# Mutating a nanobody against a PadR-like regulator

The starting design is a nanobody (VHH) modelled against the helices and loops of a PadR-like family transcriptional regulator from Bacillales.

Target sequence: MKKNEQLTDLMFYIMSALAKPRHGYAMMNLIEETSNGLITIGPASMYTIIKKLLNNQWIYLFDDSDSRRKVYTLTEQGRTILKEEIQLRKQMIQLAEQEMEER

Starting nanobody: ELQLVESGGGLVQAGGSLTVSCAASGSTSDILVMGWSRQAPGKERELVAEIDFEDFIDYADTVKGRFTISRDNAKNTLYLQMNSLKPEDTAMYYCAALVDGGSGLDLEYYWGQGTQVTVSG

Backbone model:
Amino acid sequence: MKKNEQLTDLMFYIMSALAKPRHGYAMMNLIEETSNGLITIGPASMYTIIKKLLNNQWIYLFDDSDSRRKVYTLTEQGRTILKEEIQLRKQMIQLAEQEMEER
Amino acid sequence: ELQLVESGGGLVQAGGSLTVSCAASGSTSDILVMGWSRQAPGKERELVAEIDFEDFIDYADTVKGRFTISRDNAKNTLYLQMNSLKPEDTAMYYCAALVDGGSGLDLEYYWGQGTQVTVSG
């Protein structure tokens, strides 16, 4: 992992969806559902992000028995990246909540 | 190689309808996503609609409810039905295909030449 790497929100969502093995349609549905429709990702954007995550070795091809419906999941490196990002976002939320309550 | 040829563009009155088509030929078996983008003079190209090989569809907010993307897999042809056309829909409409020849690392975009849609009024 490169030290200055920050995940985009879409990369964060896709990596979260791939904490368990999933294919593209399952990822897109999960993300839209959990964001209450606020985050939608089109197929082309999803496949492009998957390419970036594969190149970084943060995800890997878990199952390619179906030549068109490929299944991906996080590598150990990818899990570490996601855990670090979760902690960063928790700290950001804690600061915001603290400051909004202090009048 | 994959080739995309658009047709069906033309001049239409505001409020009217038009269908544009995109015929795909060549190595069509590896297409993951097909879609339509448009570019008006002086503006950047923008995504209009796309459909993947499992029929998952996404539309730009500006065309939702007015445009319908569909495909005929037997003919390898993509369609965009455009209803309730507005002058701001005037643009060159391009067909695009995203192709994966491998494990998701060999992604390549192919583009057609475009077909002009002009909405007057």
């Amino acid at each position: 992992m490169k030290k200055n790497e920050q995940l985009t929100d879409l990369m964060f969502y896709i990596m979260s969806a791939l904490a368990k093995p999933r294919h593209g349609y399952a990822m897109m549905n999960l993300i839209e559902e959990t964001s209450n429709g606020l985050i939608t990702i089109g197929p082309a954007s999803m496949y492009t992000i998957i390419k970036k995550l594969l190149n970084n070795q943060w995800i890997y091809l878990f199952d390619d028995s179906d030549s068109r419906r490929k299944v991906y999941t996080l590598t150990e490196q990818g899990r570490t990246i996601l855990k670090e990002e979760i902690q960063l976002r928790k700290q950001m939320i804690q600061l915001a909540e603290q400051e909004m309550e202090e009048r | 190689e994959l080739q995309l040829v658009e047709s069906g563009g033309g001049l239409v009155q505001a409020g009217g309808s038009l269908t544009v088509s995109c015929a795909a030929s060549g190595s069509t078996s590896d297409i993951l996503v097909m879609g339509w983008s448009r570019q008006a003079p002086g503006k950047e190209r923008e995504l209009v609609a796309e459909i993947d090989f499992e029929d998952f569809i996404d539309y730009a907010d500006t065309v939702k409810g007015r445009f319908t993307i569909s495909r005929d897999n037997a003919k390898n042809t993509l369609y965009l039905q455009m209803n309730s056309l507005k002058p701001e829909d005037t643009a060159m409409y391009y067909c695009a295909a995203l192709v994966d020849g491998g494990s998701g690392l060999d992604l390549e975009y192919y583009w057609g030449q475009g077909t002009q849609v002009t909405v007057s009024g």

Residues are numbered sequentially along each chain, not by an antibody scheme. All structures and outcomes here come from computational prediction and assessment of the interface, not from measurement.

The binder's CDR1 rests L32 and V33 on target Y47. CDR2 covers target G42 and P43, sets F56 against target Y25 and M28, and reaches the basic loop carrying R68 and R69. CDR3 lays leucines along the target helix from A44 to N55. Each variant is built on the best design so far, called the reference, and compared with it.

## E54Q

What happens when a CDR2 glutamate becomes its neutral amide?

Result: Predicted affinity is lower. Binder E54 forms a salt bridge with target R69, which glutamine cannot do despite its similar size. The lost charge is the likely cause, although the variant has no reliable pose to confirm it.

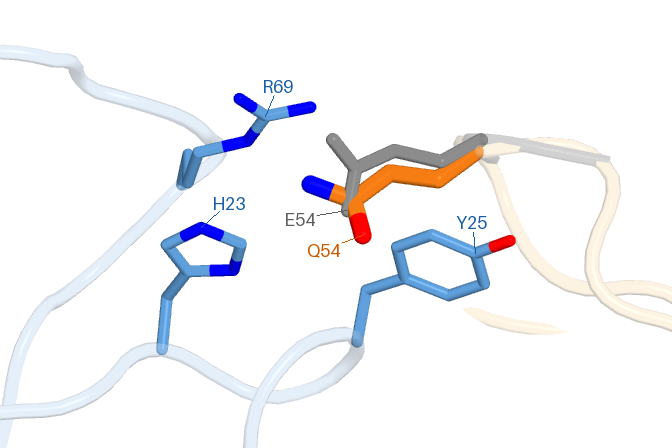
E54Q overlaid on the reference pose, with the old side chain gray, the new one orange and target H23, Y25 and R69 blue. Throughout, dashed lines are the polar contacts of just the one model drawn; the discussion ignores those that don't recur across predictions.

## E50R/E54A/S103G

How does the binder respond to replacing two CDR2 acids and a CDR3 serine?

Result: It comes out far behind in the prediction. In the reference, E50 hydrogen-bonds to the backbone of target A44, E54 pairs with target R69, and S103 makes a backbone hydrogen bond to target Y72. The variant cannot be placed with confidence, and the blame cannot be divided among its mutations.

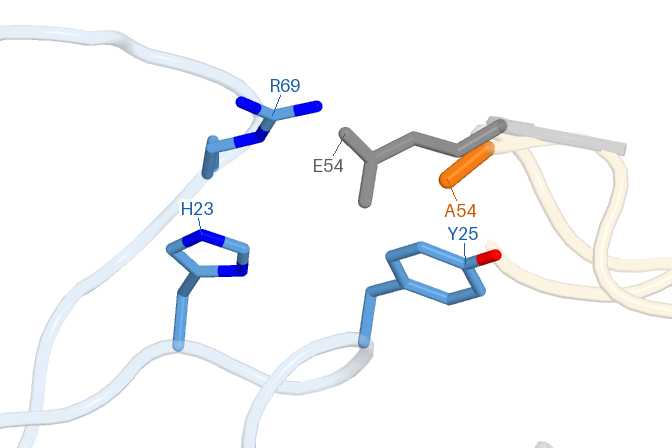
E54A overlaid on the reference pose, near target H23, Y25 and R69.

## G104P

What does proline do in place of a flexible CDR3 glycine?

Result: Predicted affinity is higher, and this variant becomes the reference. G104 only grazes target K51, L54 and Y72, whereas proline sits against target L54 and L61. Binder D100 also gains a salt bridge to target K70, and binder L105 reaches target Y47 and I50. The ring probably both covers a hydrophobic patch and steadies the loop.

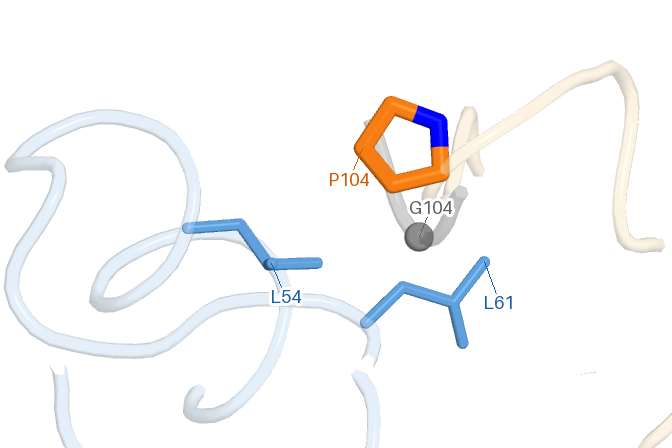
G104P beside target L54 and L61, with the earlier binder overlaid on the new pose.

## D30N

Does it matter if a CDR1 aspartate becomes asparagine?

Result: The mutation is predicted to be very harmful. D30 has no lasting contact with the target, and the variant yields no dependable pose, so contacts do not explain the loss.

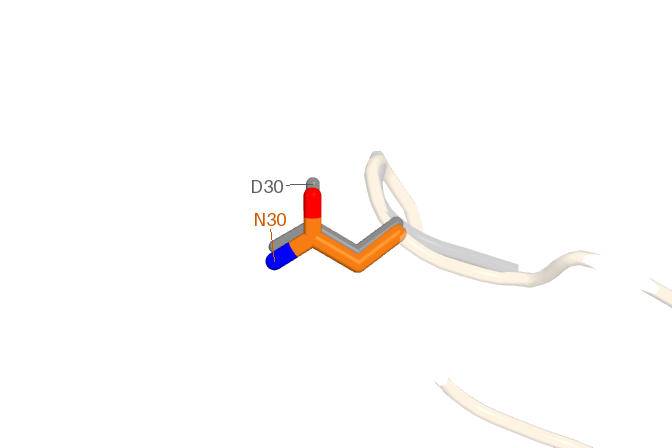
D30N overlaid on the reference pose, with no target residue close enough to draw.

## D106Y/L107V

What follows from an aromatic residue and a shorter hydrophobic one late in CDR3?

Result: This variant is expected to be a much weaker binder. In the reference, D106 lies at the edge of target K51, and L107 leans on target Y47 and K51. With no trustworthy pose for the variant, lost charge attraction and shortened reach are only possible explanations.

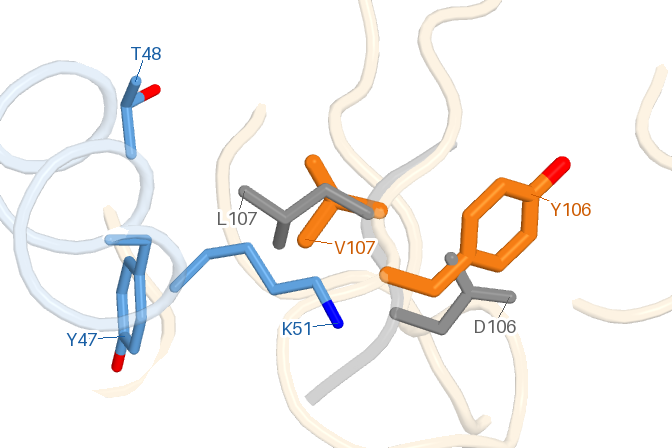
D106Y/L107V overlaid on the reference pose, near target Y47, T48 and K51.

## S29D/D52S

Suppose CDR1 gains an aspartate while CDR2 loses one: how does the design fare?

Result: It comes out ahead in the prediction, and both mutations join the reference. S29 has no stable contact, but D29 makes a backbone hydrogen bond to target R68. Binder position 52 touches target P43 before and after. An acid may suit the basic loop, and a small neutral serine may be easier to bury against proline, but neither effect is isolated.

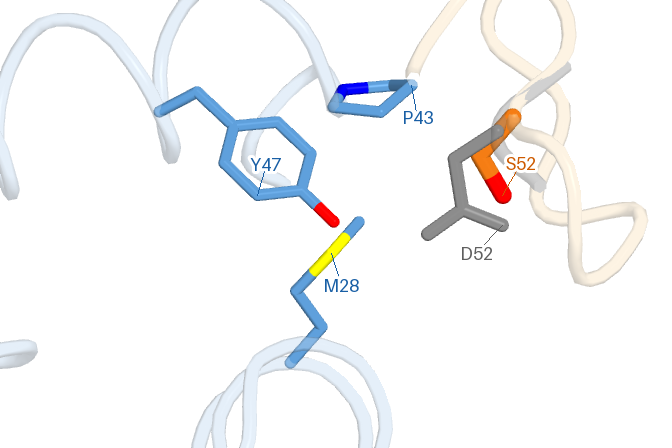
D52S with target M28, P43 and Y47.

## I57K

What is the effect of exchanging a CDR2 isoleucine for lysine?

Result: The exchange is predicted to be harmless, with no clear gain, so the reference keeps I57. Neither side chain engages the target steadily, which probably explains why such different chemistry is tolerated.

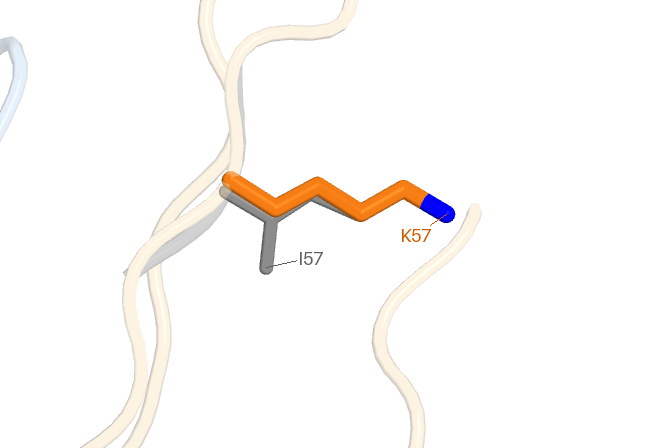
I57K, with no target residue close enough to draw.

## D55G/F56Y

How do a neighbouring glycine and tyrosine perform in CDR2?

Result: The variant is less likely to bind, by the model. Position 55 makes no steady contact either way. Y56 retains the packing on target Y25 and M28, adds G24, and hydrogen-bonds to H23 and the Y25 backbone. However, binder E54 trades its salt bridge with target R69 for a hydrogen bond to Y47, binder F53 leaves R69, and binder P104 loses its backbone bond to target K70. These losses seem to outweigh the gains.

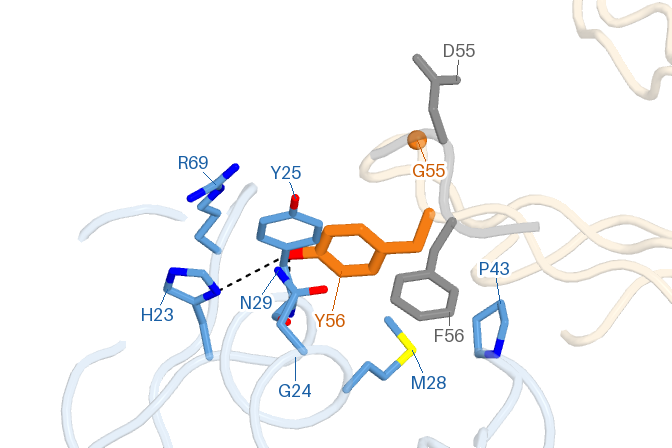
D55G/F56Y with target residues including H23, Y25, M28 and R69.

## S52F/F56Y/P104L

What if two CDR2 positions and one in CDR3 all receive larger side chains?

Result: Predicted affinity is far lower, and no convincing pose emerges. In the reference, S52 meets target P43, F56 meets target Y25 and M28, and P104 lies on target L54 and L61 with backbone bonds to K70 and Y72. Crowding at position 52 and loss of the proline are both plausible causes.

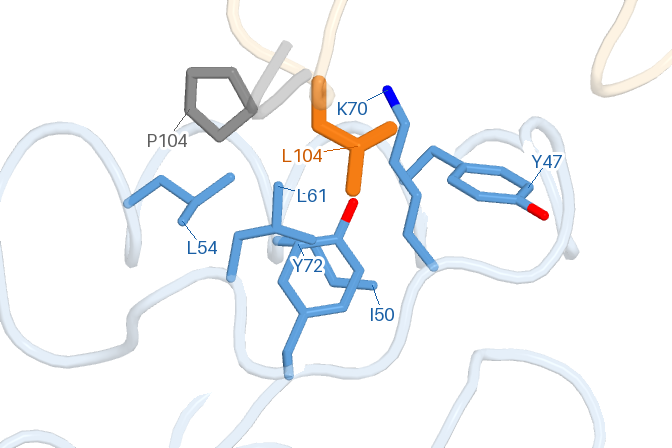
P104L overlaid on the reference pose, among target residues including L54, L61, K70 and Y72.

## D30N/G102T

How does asparagine in CDR1 combine with threonine in CDR3?

Result: The pair comes out behind in the prediction. D30 and G102 brush target R68 and K70 respectively, while their replacements hold no steady contact. CDR3 finds new contacts with target T48, K51 and N55, but binder P104 loses target L61 and K70, and binder L98 leaves target Y47. D30N is already unfavourable alone, so the threonine's share is uncertain.

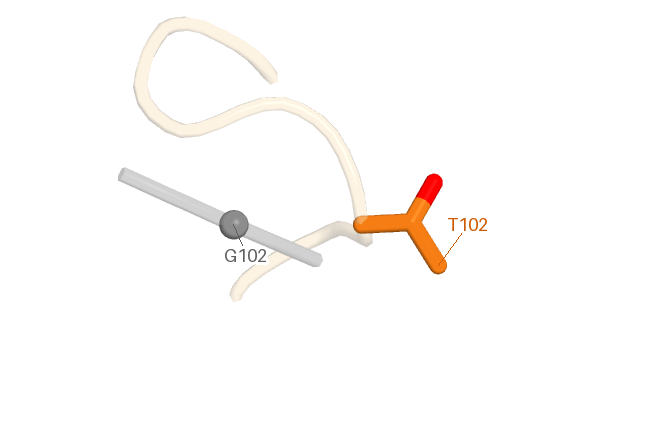
G102T, with the earlier binder overlaid on the new pose and no target residue near enough to draw.

## F56Y/D58N/G101L

What comes of tyrosine and asparagine in CDR2, together with leucine in CDR3?

Result: This variant is expected to be a stronger binder and becomes the reference. Y56 stays on target Y25 and M28 and adds a hydrogen bond to target E32. N58 rests on target G42 as the aspartate does, position 101 still has no regular partner, and binder L107 loses target K51. The new bond may help, as may removing an acid from this region, but no single mutation can take the credit.

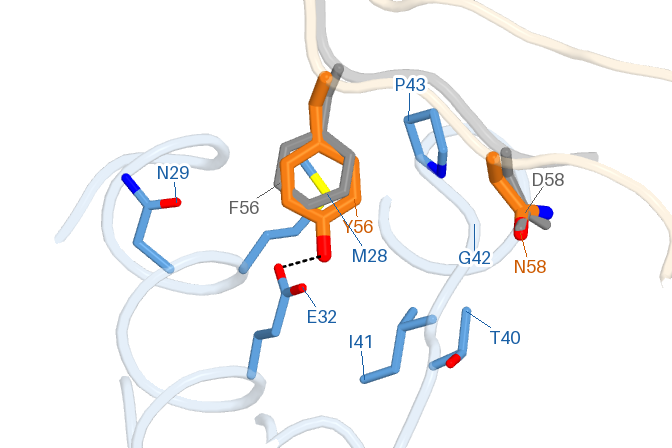
F56Y/D58N with target residues including M28, E32 and G42.

## D30G/G102T/P104R

Where does glycine in CDR1, with threonine and arginine in CDR3, leave the design?

Result: Predicted affinity is lower. None of the new residues holds a steady contact, so the proline's packing and the backbone bonds from positions 102 and 104 disappear. Binder I31, E54 and D100 also lose contacts with target R68, Y25 and K70 respectively, suggesting a disturbance across all three CDRs.

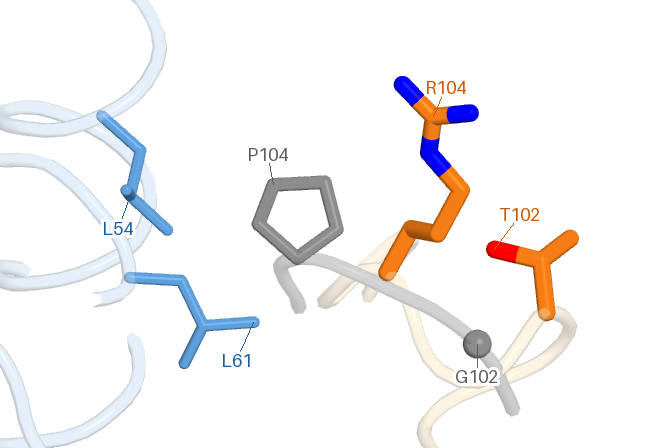
G102T/P104R with target L54 and L61.

## D29Q/P104V

What happens with glutamine in CDR1 and valine in place of the CDR3 proline?

Result: The combination is predicted to be harmful. Q29 only skims target R68, without the backbone bond of D29. V104 keeps target L54 but loses L61 and the bonds to K70 and Y72, while binder D100 and G102 also let go of K70. Hydrophobicity alone apparently does not reproduce the loop shape that proline supports.

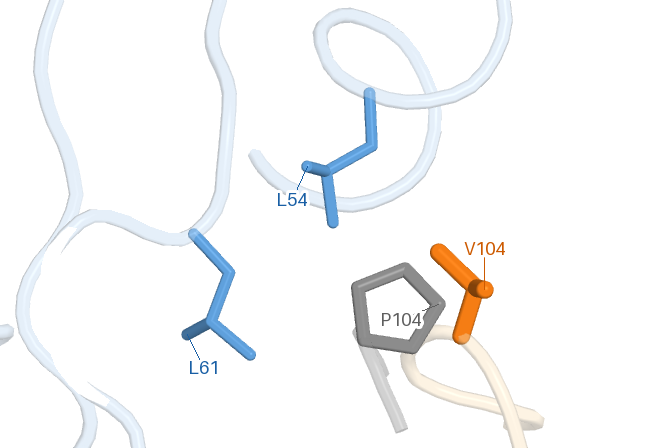
P104V with target L54 and L61.

## G102Q/P104L

How does CDR3 respond to glutamine and leucine at these nearby positions?

Result: By the model, the variant is far less likely to bind. Q102 lacks the glycine's backbone bond to target K70, and L104 lies on target Y47 and Y72 instead of L54 and L61. Binder L107 regains target K51, but I31 loses its bond to target R68 and E54 its packing on target Y25 and R69. The binder probably sits differently as a whole.

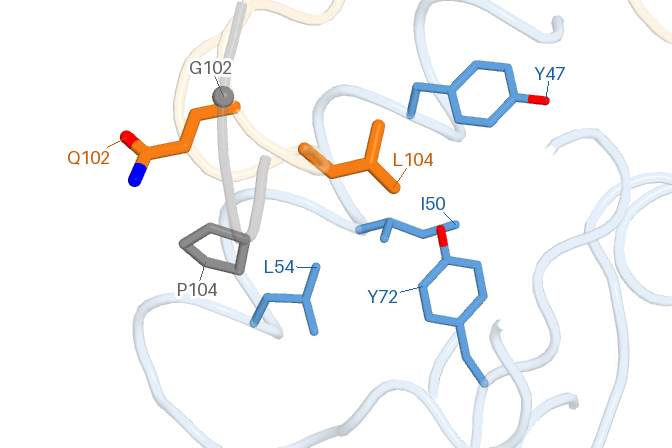
G102Q/P104L near target Y47, I50, L54 and Y72, with the earlier binder overlaid on the new pose.

## E54R

What does reversing this CDR2 charge do?

Result: Predicted affinity falls sharply. E54 lies against target Y25 and pairs with target R69, so arginine would put like charges together. The variant has no well-defined pose, but this outcome and that of E54Q both suggest a preference for an acid here.

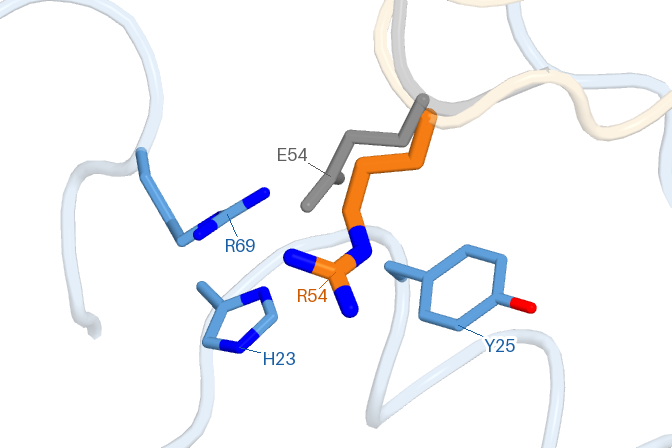
E54R overlaid on the reference pose, near target H23, Y25 and R69.

## S103G/P104L

How does glycine followed by leucine compare with serine followed by proline in CDR3?

Result: The variant comes out behind in the prediction. Position 103 is marginal to the interface either way. L104 makes a backbone bond to target K51 but keeps none of the proline's contacts, and binder D100 and G102 lose target K70. A more flexible loop may be responsible.

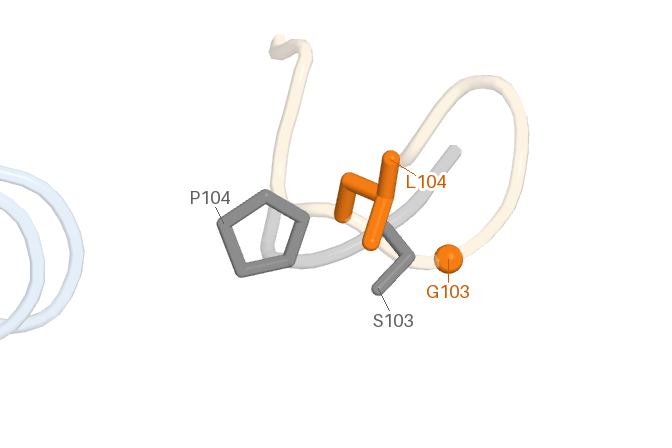
S103G/P104L, with the earlier binder overlaid on the new pose and no target residue near enough to draw.

## N58Q/S103F

What do a longer amide in CDR2 and an aromatic ring in CDR3 bring?

Result: A weaker binder is expected. Q58 adds a hydrogen bond to the backbone of target G42, and F103 presses on target L61, which serine hardly reaches. Yet binder P104 loses L61 and its bond to target Y72, and binder G102 loses its bond to target K70. The phenylalanine may be competing with the proline for the same surface.

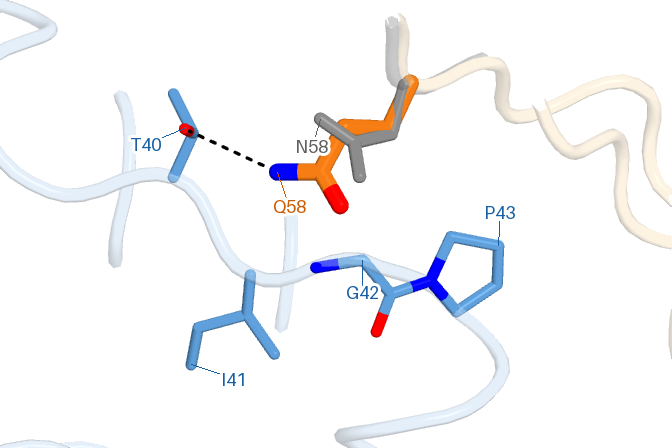
N58Q with target T40, I41, G42 and P43.

## S52N/G102T

What is the effect of modestly enlarging one small residue each in CDR2 and CDR3?

Result: The pair is predicted to be very harmful. N52 still touches target P43, while T102 keeps only a faint contact with target K70 in place of the backbone bond. These changes do not fully explain so large a drop, and either mutation could contribute.

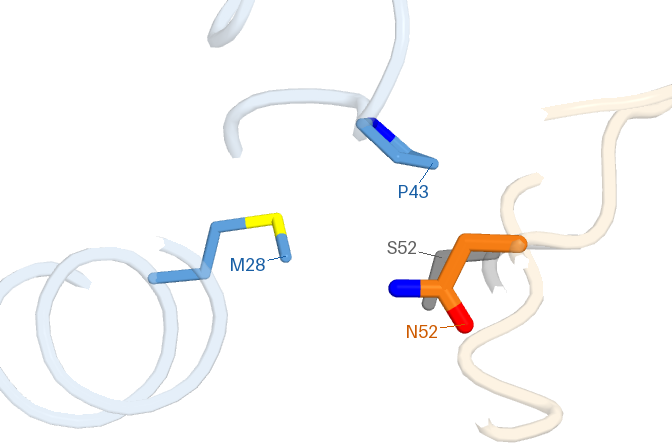
S52N with target M28 and P43.

## The final design

The best design is the reference established by F56Y/D58N/G101L. It carries S29D/D52S/F56Y/D58N/G101L/G104P relative to the start, its predicted affinity is far higher, and its interface is modelled with confidence.

Final sequence: ELQLVESGGGLVQAGGSLTVSCAASGSTDDILVMGWSRQAPGKERELVAEISFEDYINYADTVKGRFTISRDNAKNTLYLQMNSLKPEDTAMYYCAALVDLGSPLDLEYYWGQGTQVTVSG

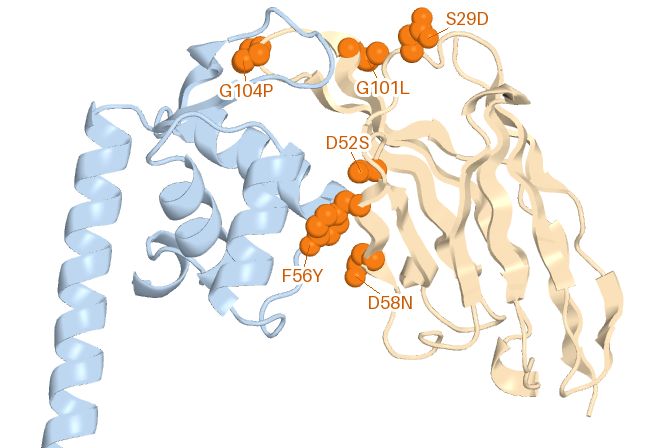
The whole final complex, with the target pale blue, the binder pale orange and side chains that differ from the start as orange spheres.

## What this target wants from a binder

At the target's L54 and L61 patch, the predictions favour proline at binder position 104, the only gain traced to a single mutation. It combines compact packing with backbone bonds to target K70 and Y72, alongside a glycine at 102 that also bonds to K70. Around target Y47, the favoured design presents aliphatic side chains: L32, V33, L98, L105 and L107.

For the target's basic loop, the predictions favour acids: binder E54 pairs with R69, and D100 with K70. Binder D29, whose bond to R68 involves the backbone, may help too, and D30 is preferred for reasons the contacts leave open.

Over target G42 to A44, the favoured design has E50, a small S52 and a neutral N58. Target Y25 and M28 take an aromatic ring at binder position 56, where tyrosine can also reach target E32, though it comes out ahead in only one combination. Binder position 57 tolerates lysine.

The predictions argue against removing the negative charge at 30 or 54. They also disfavour every tested combination that replaces P104 or G102, enlarges S52 or alters D106 and L107 together. New contacts tend not to pay in the model when they displace those at target L61, R69 and K70.